# Designing a minibinder against a cyclic nucleotide-binding domain

A glutamate juts from one of the target's helices, and in the starting model it hydrogen-bonded to the binder's backbone just where a binder helix began. It belongs to a cyclic nucleotide-binding domain-containing protein from Hyphomicrobiales, paired here with a 90-residue minibinder. All structures and binding outcomes below are model predictions, and experiments might tell a different story.

Target sequence: MNRLTFRKGETISQRDTALTSLMIGRSGVVAIDERDDNETLELSRLAPGDFFGERGVLLGALEFADYRALTAAVIYEVPKDKIAQIMRERPAIAEELALLLDNRTRAEEALHRDDHPHASAHQLALSKRIRQLSMV

Starting binder: HPGTIEVEVEVEGFTYTLIYDSEADTFTFSIRDEDGEEVSKTYPTPEALREIYADIRNNNPDITEEEFENLKAIVRYLFLMIILALEEQQ

The two are predicted to dock like this:
């Protein structure tokens, strides 16, 4: 993979770009912005561990929004040829990745119906919830 | 050993671990608290991530949507770290 660095405020990807790599957040926060008539609306944020570029890598589709470094950010870039090699060599990984991408698409569709942005990396008092997970 | 990748992240005193075993085609998801108490379950592919999410919701019926999304984000993060580890092995 390639390691990309961005300073606060830098544009990572502009809308109407077909990305050819899976972009994985390593550090920092990335804003997803919609531009309309000199206004910028932050639709959502990506935290470390979030990703984008799957639409371009898998479908050749254009990005709907701009991606901007809200803080200083590090992004791991995995070229689509490497993703394809992993998927070919490890079908179980390919199936899990496909399911993850499907869930992501549904979350993005819900965002379009709701005007409220979401911060995905916020962790609240999960310690009380972990006891209940232990029944797994 | 060959075909096994383990990744982890610590959040608020809890350690979340995901292990991929390529020979068994399984994921093992584990949670360990600060006292070392650990719960773990192995999920066969396909749909291991979906079954992890289902177990979280089924065993925590009062979980809020925000809390559930945060736990899903942790699992997603761990899976992507496995992808990165696999890419580095190329």
């Amino acid at each position: 993979m390639n390691r990309l660095t961005f300073r606060k405020g830098e544009t990572i990807s502009q809308r109407d770009t077909a990305l050819t790599s899976l972009m994985i957040g390593r550090s920092g926060v990335v804003a997803i912005d919609e531009r309309d008539d000199n206004e910028t609306l932050e639709l959502s944020r990506l935290a470390p561990g979030d990703f984008f570029g799957e639409r371009g890598v898998l479908l050749g589709a254009l990005e709907f929004a701009d991606y901007r470094a809200l803080t200083a950010a590090v992004i791991y870039e995995v070229p689509k040829d490497k993703i394809a090699q992993i998927m070919r060599e490890r079908p179980a990984i390919a199936e899990e990745l496909a399911l993850l991408l499907d869930n992501r698409t549904r979350a993005e569709e819900a965002l379009h119906r709701d005007d409220h942005p979401h911060a995905s990396a916020h962790q609240l008092a999960l310690s009380k919830r972990i006891r209940q997970l232990s029944m797994v | 050993h060959p075909g096994t990748i383990e990744v982890e992240v610590e959040v608020e005193g809890f350690t979340y671990t995901l292990i991929y075993d390529s020979e068994a085609d399984t994921f093992t998801f584990s949670i360990r608290d600060e006292d070392g108490e650990e719960v773990s379950k192995t999920y066969p592919t396909p749909e291991a991530l979906r079954e992890i999410y289902a177990d979280i919701r089924n065993n925590n019926p009062d979980i809020t949507e925000e809390e559930f999304e945060n736990l899903k984000a942790i699992v997603r993060y761990l899976f992507l770290m496995i992808i990165l580890a696999l890419e580095e092995q190329q």

That glutamate, target E96, met binder residues 47 to 49 at the start of helix 1. The binder's helix 2 lay across target I24, F51, I93, L97 and L100, while its strands and both helices reached the target's C-terminal stretch. Each trial made a pair of replacements in the parent, meaning the best design so far.

## 1. L86G and E88W

The design carrying L86G and E88W ranked far worse than the parent. Near the end of helix 2, L86 had nestled against target I86, R90 and I93, while E88 only grazed target M1. The variant could not be placed reliably, so its contacts are unknown. Glycine removes a hydrophobic side chain and tends to loosen helices, a plausible cause, though the bulky tryptophan may have contributed.

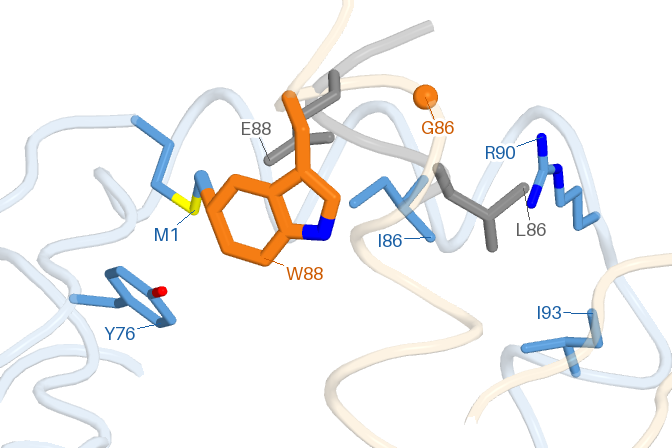
L86G and E88W with target M1, Y76, I86, R90 and I93; old side chains are gray, new ones orange and target residues blue. Throughout, dashed lines are the polar contacts of just the one model drawn; the text goes by what most predictions agree on, which may be fewer bonds.

## 2. I56Y and N59W

Putting I56Y and N59W into helix 1 left the ranking about the same, and the parent was kept. I56 had touched target L133, and N59 target M135. Neither aromatic replacement found a lasting partner, and the binder shifted. These losses do not explain why the ranking held.

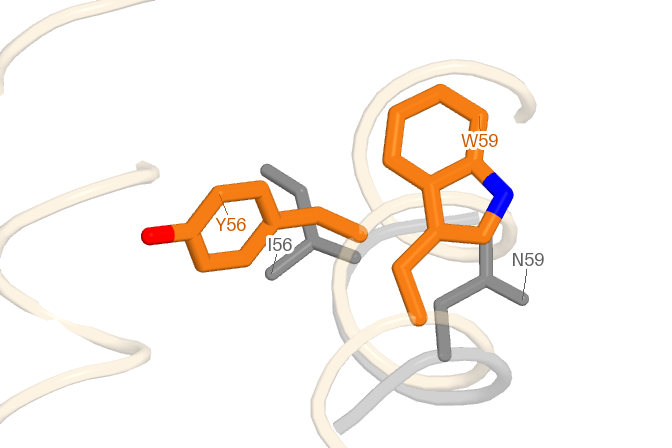
I56Y and N59W, with the old binder laid onto the new pose and no target residue near enough to draw.

## 3. Y16F and Y20F

With Y16F and Y20F, the design ranked level with the parent and was set aside. Both strand 2 positions kept their partners, target I130 for F16 and target I93 for F20. The tyrosine hydroxyls therefore seemed to add little to these hydrophobic contacts.

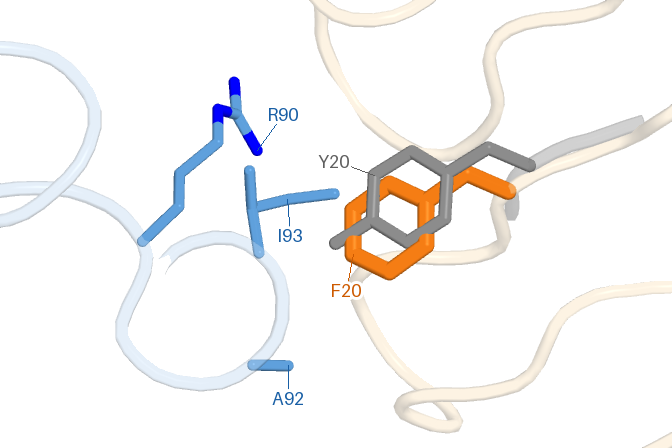
Y20F beside target R90, A92 and I93.

## 4. E12H and Y20I

E12H and Y20I made no real difference to the ranking, so neither was retained. Loop residue E12 had only brushed target Q123 and L124, and histidine made no stable contact. I20 still rested on target I93, suggesting that a branched hydrophobic side chain could stand in for the ring.

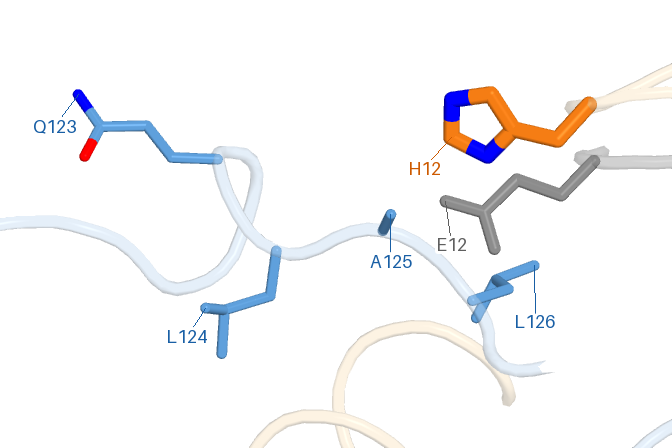
E12H near target Q123, L124, A125 and L126.

## 5. I74L and Q90L

The pair I74L and Q90L ranked better and became the parent. At the binder's C-terminus, Q90 had leaned on target Q85, whereas leucine reached both Q85 and K82. Lysine and glutamine have nonpolar stems, which may suit a leucine. In helix 2, position 74 went from skimming target Q123 to having no consistent partner. Binder V39 and K41 also picked up target M135, so the gain cannot be assigned to L90 alone.

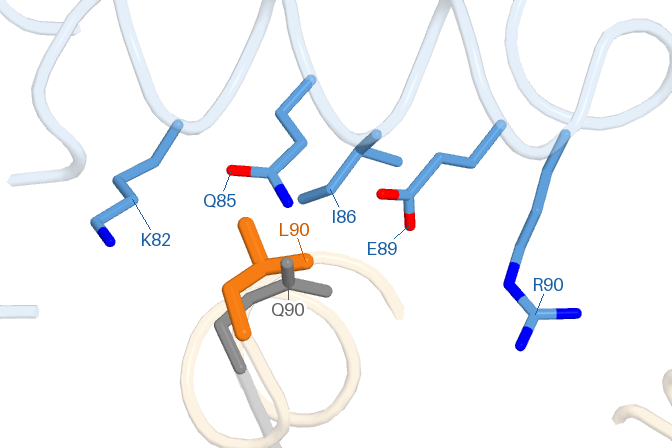
Q90L among target K82, Q85, I86, E89 and R90.

## 6. E12L and E47Q

After E12L and E47Q, the ranking was essentially unchanged and the parent stayed. L12 settled against target L124, and Q47 added a contact with target L99, with no evident net benefit. The hydrogen bond from position 47 to target E96 survived, as expected for a bond made by the backbone.

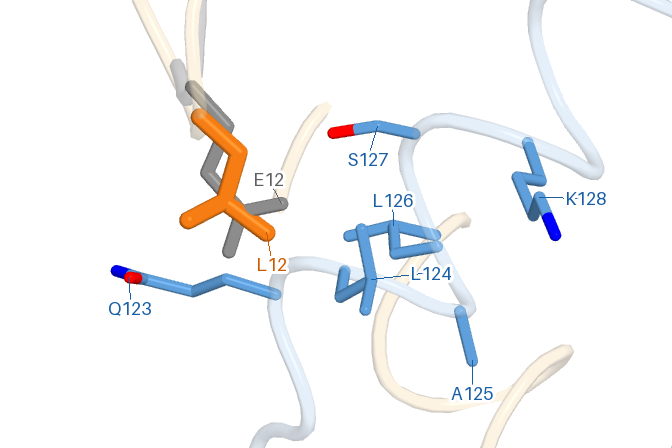
E12L alongside the target stretch from Q123 to K128.

## 7. I56W and L90D

Combining I56W with L90D gave a design that ranked worse and was dropped. D90 gave up the leucine's contacts with target K82 and Q85 and put a negative charge near target E89, making repulsion a likely cost. In helix 1, W56 met target I130 instead of L133. Binder R76 and Y77 also lost hydrogen bonds to target G49 and R26, respectively.

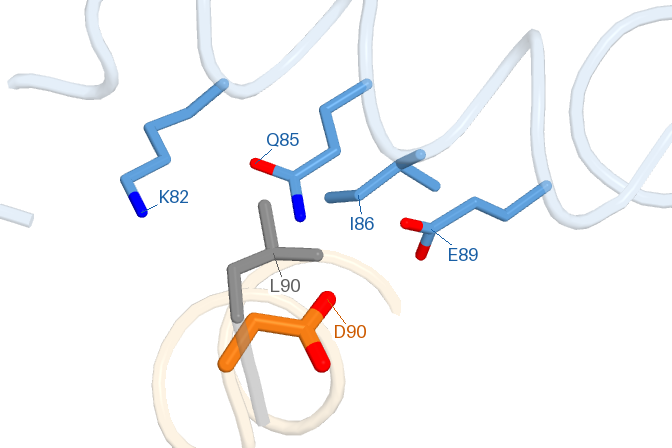
L90D with target K82, Q85, I86 and E89.

## 8. E47G and L84V

E47G and L84V ranked better together, and both were carried forward. Even without a side chain, G47 kept the backbone hydrogen bond to target E96. In helix 2, the shorter V84 stayed against target M1 and Y76 but no longer reached I24. Removing a negative charge near target E96 may have helped, or valine may have fitted more comfortably; the trial did not separate these possibilities.

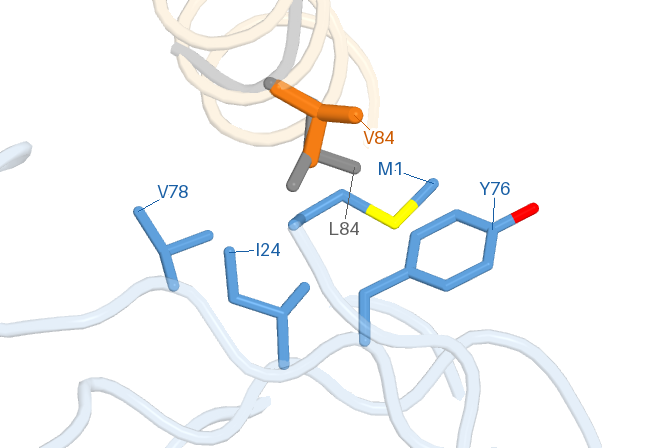
L84V facing target M1, I24, Y76 and V78.

## 9. F14L and D55L

The variant with F14L and D55L ranked on a par with the parent and went no further. In strand 2, F14 had lain against target R129 and Q132, and in helix 1, D55 had touched target M135. Neither leucine maintained a contact, which suggests that these interactions with the target's C-terminal stretch were dispensable.

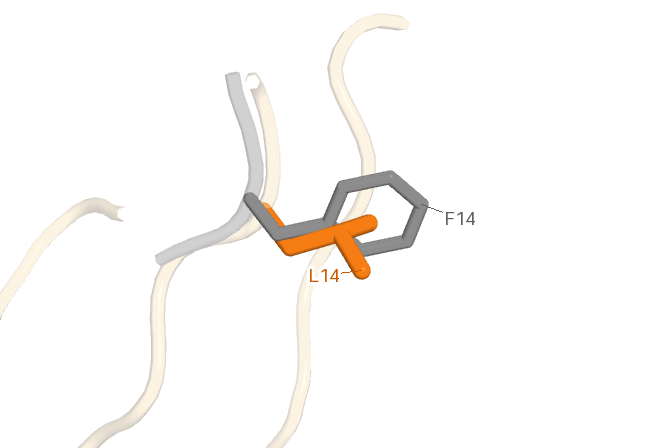
F14L, with the old binder superimposed on the new pose and no target residue within drawing range.

## 10. Y20S and D55E

Y20S with D55E also ranked about the same, leaving the parent in place. Y20 had rested against target R90 and I93, while the small serine hydrogen-bonded to R90. That polar contact may have offset the lost packing. E55 kept the aspartate's charge but lost its hold on target M135.

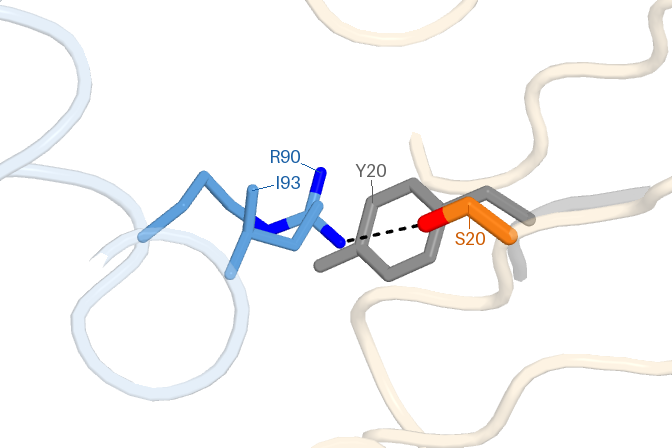
Y20S next to target R90 and I93.

## 11. Y20I and L80F

Replacements Y20I and L80F ranked worse and were discarded. From the middle of helix 2, L80 had fitted against target I24, G49 and F51. Phenylalanine left target G49 and reached L97 and L100, and the binder's pose moved. I20 kept target I93 but lost R90. Since Y20I had been tolerated in trial 4, albeit in an earlier parent, the larger ring at position 80 is the likelier cause.

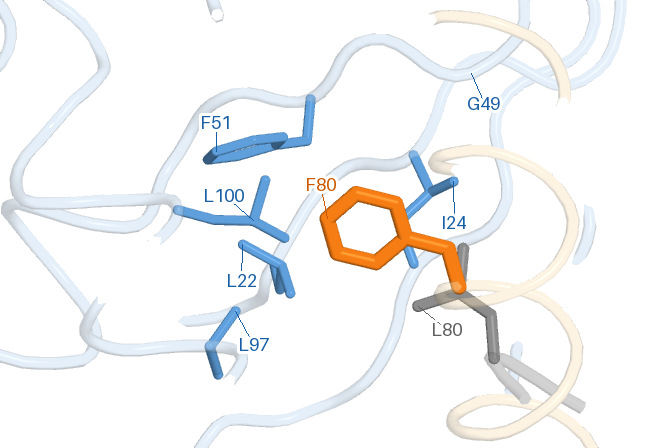
L80F amid target L22, I24, G49, F51, L97 and L100.

## 12. N60Y and L80Y

With N60Y and L80Y, the design ranked far worse, and the parent stood. Y80 contacted target I24, F51 and L100, a nonpolar setting that probably suited neither its bulk nor its hydroxyl. In the loop after helix 1, Y60 lost the asparagine's contact with target L133 and its hydrogen bond to the backbone of S134. Either loss or crowding could have mattered, but both designs with a ring at position 80 had fallen behind.

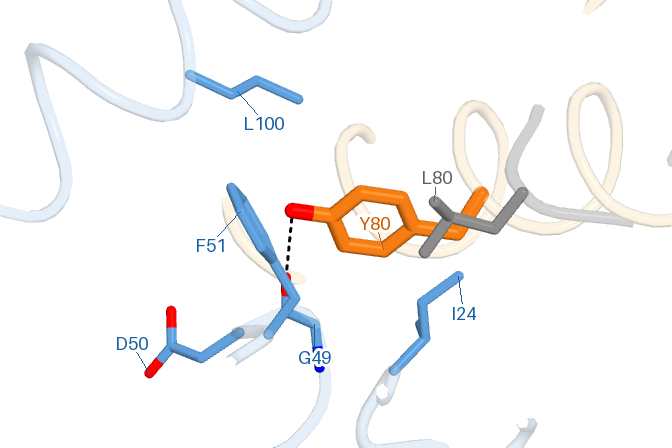
L80Y with target I24, G49, D50, F51 and L100.

## 13. E67M and L90Y

E67M paired with L90Y ranked worse, so neither was adopted. Y90 kept the leucine's partners, target K82, Q85 and I86, and added hydrogen bonds, including ones to target E89 and R90. In helix 2, M67 gave up a salt bridge with target R131 and only grazed R129. The lost charge or the larger terminal residue may have been costly, but the contacts do not settle which.

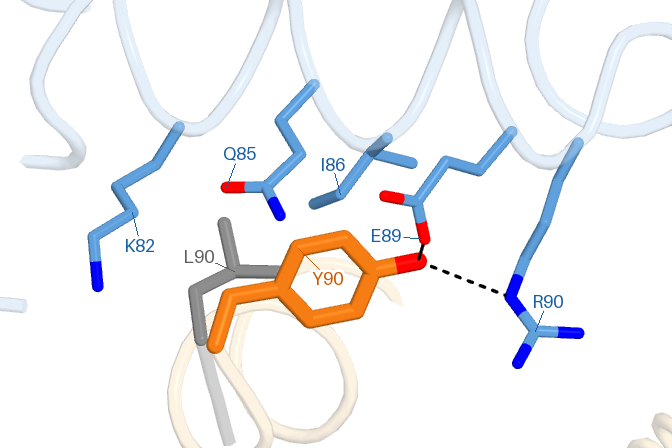
L90Y beside target K82, Q85, I86, E89 and R90.

## 14. D25E and F27L

The strand 3 replacements D25E and F27L ranked better and formed the new parent. Their partners did not change: position 25 touched target A92, and position 27 target I93. In helix 2, however, L80 gained a contact with target L100, and I83 with target L97. A smaller residue at 27 may have let that helix settle, although its effect was not isolated.

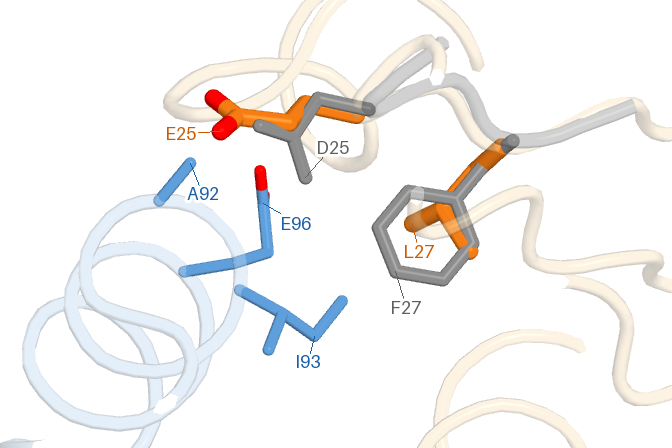
D25E and F27L near target A92, I93 and E96.

## 15. L49R and I83W

Introducing L49R and I83W produced a design that ranked far worse and was abandoned. Binder I83 had touched target L97, whereas tryptophan pushed in among target L22, I83, I86, L97 and L101, and the pose changed. Despite its wider reach, the ring may have been too large. R49 kept the backbone bond to target E96 but lay against L100, and placing a charge by that leucine may also have hurt.

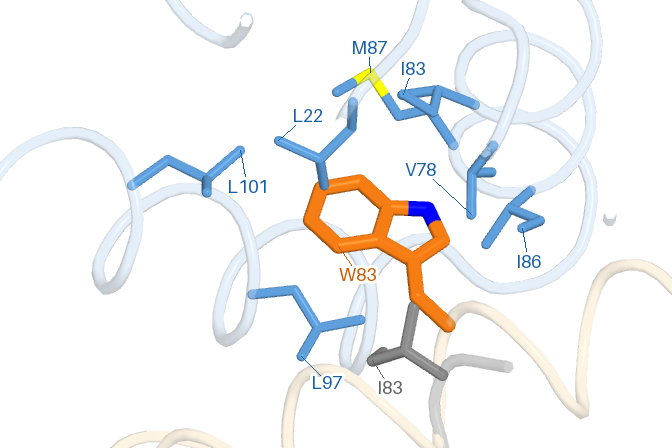
I83W surrounded by target L22, V78, I83, I86, M87, L97 and L101.

## 16. E34R and L74R

The ranking hardly moved with E34R and L74R, and the parent was retained. Loop position 34 had no regular target partner with either charge. In helix 2, L74 had been touching target I130; arginine lost that contact and the binder shifted. Neither position appeared essential to the interface.

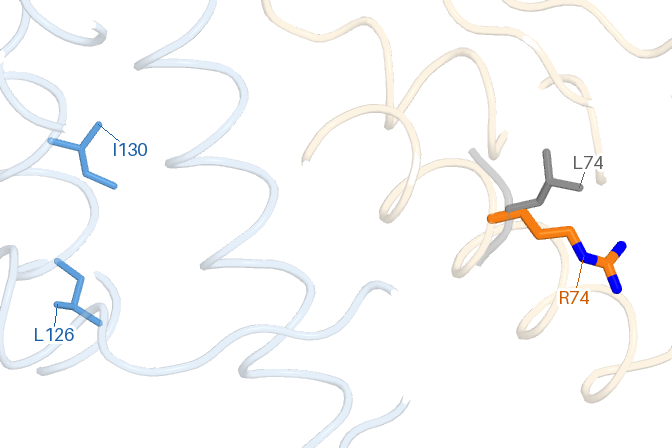
L74R with target L126 and I130.

## 17. E25K and E87A

The design with E25K and E87A ranked better and took over as parent. K25 stayed against target A92 despite the charge reversal. Near the end of helix 2, E87 had hydrogen-bonded to the backbone of target M1 and pressed against M1, V78 and K82. Alanine made only light contact with these and target I86. Taking a carboxylate out of partly hydrophobic surroundings may have outweighed the lost bond, and lysine may have suited the acidic target helix bearing E95 and E96.

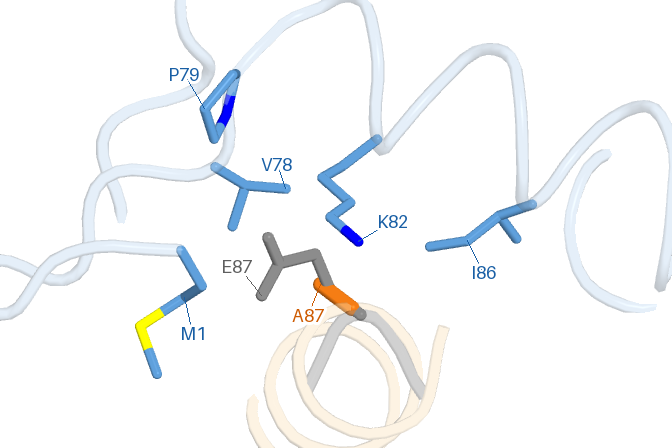
E87A among target M1, V78, P79, K82 and I86.

## 18. N60T and E67L

N60T and E67L ranked much like the parent and were not kept. T60 lost the contact with target L133 and the hydrogen bond to S134, L67 lost a salt bridge with target R129, and the pose moved. This tolerance suggests that lost contacts at positions 60 and 67 did not by themselves explain trials 12 and 13.

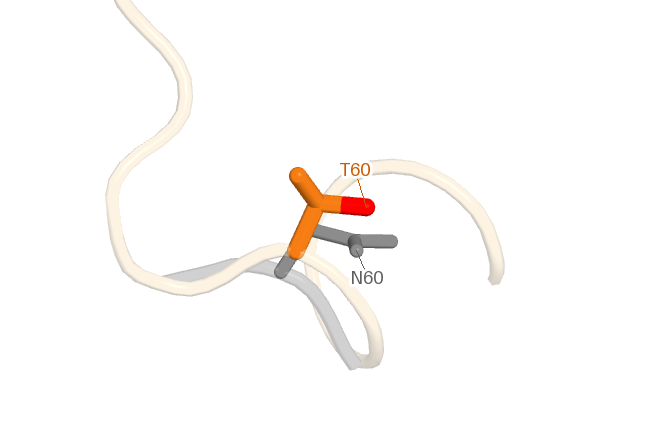
N60T, with the old binder overlaid on the new pose and no target residue close enough to show.

## The best design and what the target wants

The design from trial 17 was the best overall. It ranked far better than the start, with a confidently predicted interface, and carried D25K, F27L, E47G, I74L, L84V, E87A and Q90L.

Final binder: HPGTIEVEVEVEGFTYTLIYDSEAKTLTFSIRDEDGEEVSKTYPTPGALREIYADIRNNNPDITEEEFENLKALVRYLFLMIIVALAEQL

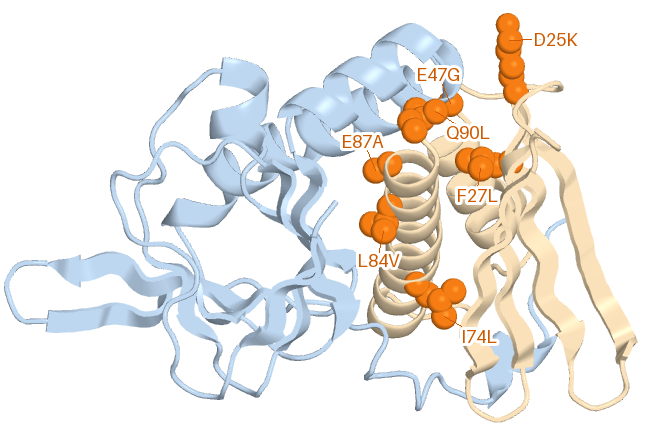
The whole final complex, with the target pale blue, the binder pale orange and side chains that differ from the start as orange spheres.

The predictions favor a hydrophobic face on helix 2, with binder F79, L80 and I83 covering target I24, I93, L97 and L100. Aliphatic side chains suited positions 80 and 83, along with valine at 84, leucine at 86 and alanine at 87. Beside this face, binder R76 formed a salt bridge with target D50, and Y77 a hydrogen bond with target R26. Leucine was the favored residue at the binder's terminal position 90.

Target E96 was held by the backbone of binder residues 47 to 49, and glycine was enough at 47. On strand 3, the best design placed lysine at 25 and leucine at 27. Position 20 accepted aromatic, aliphatic and small polar residues, and many positions facing the target's C-terminal stretch were similarly forgiving.

Because replacements came in pairs, these individual preferences remain inferences. The predictions argue against aromatic rings at 80 or 83, glycine at 86, an acid at 90 near target E89, and possibly arginine at 49. Across the hydrophobic center, they favor side chains that fit the available space over larger ones that touch more of the target.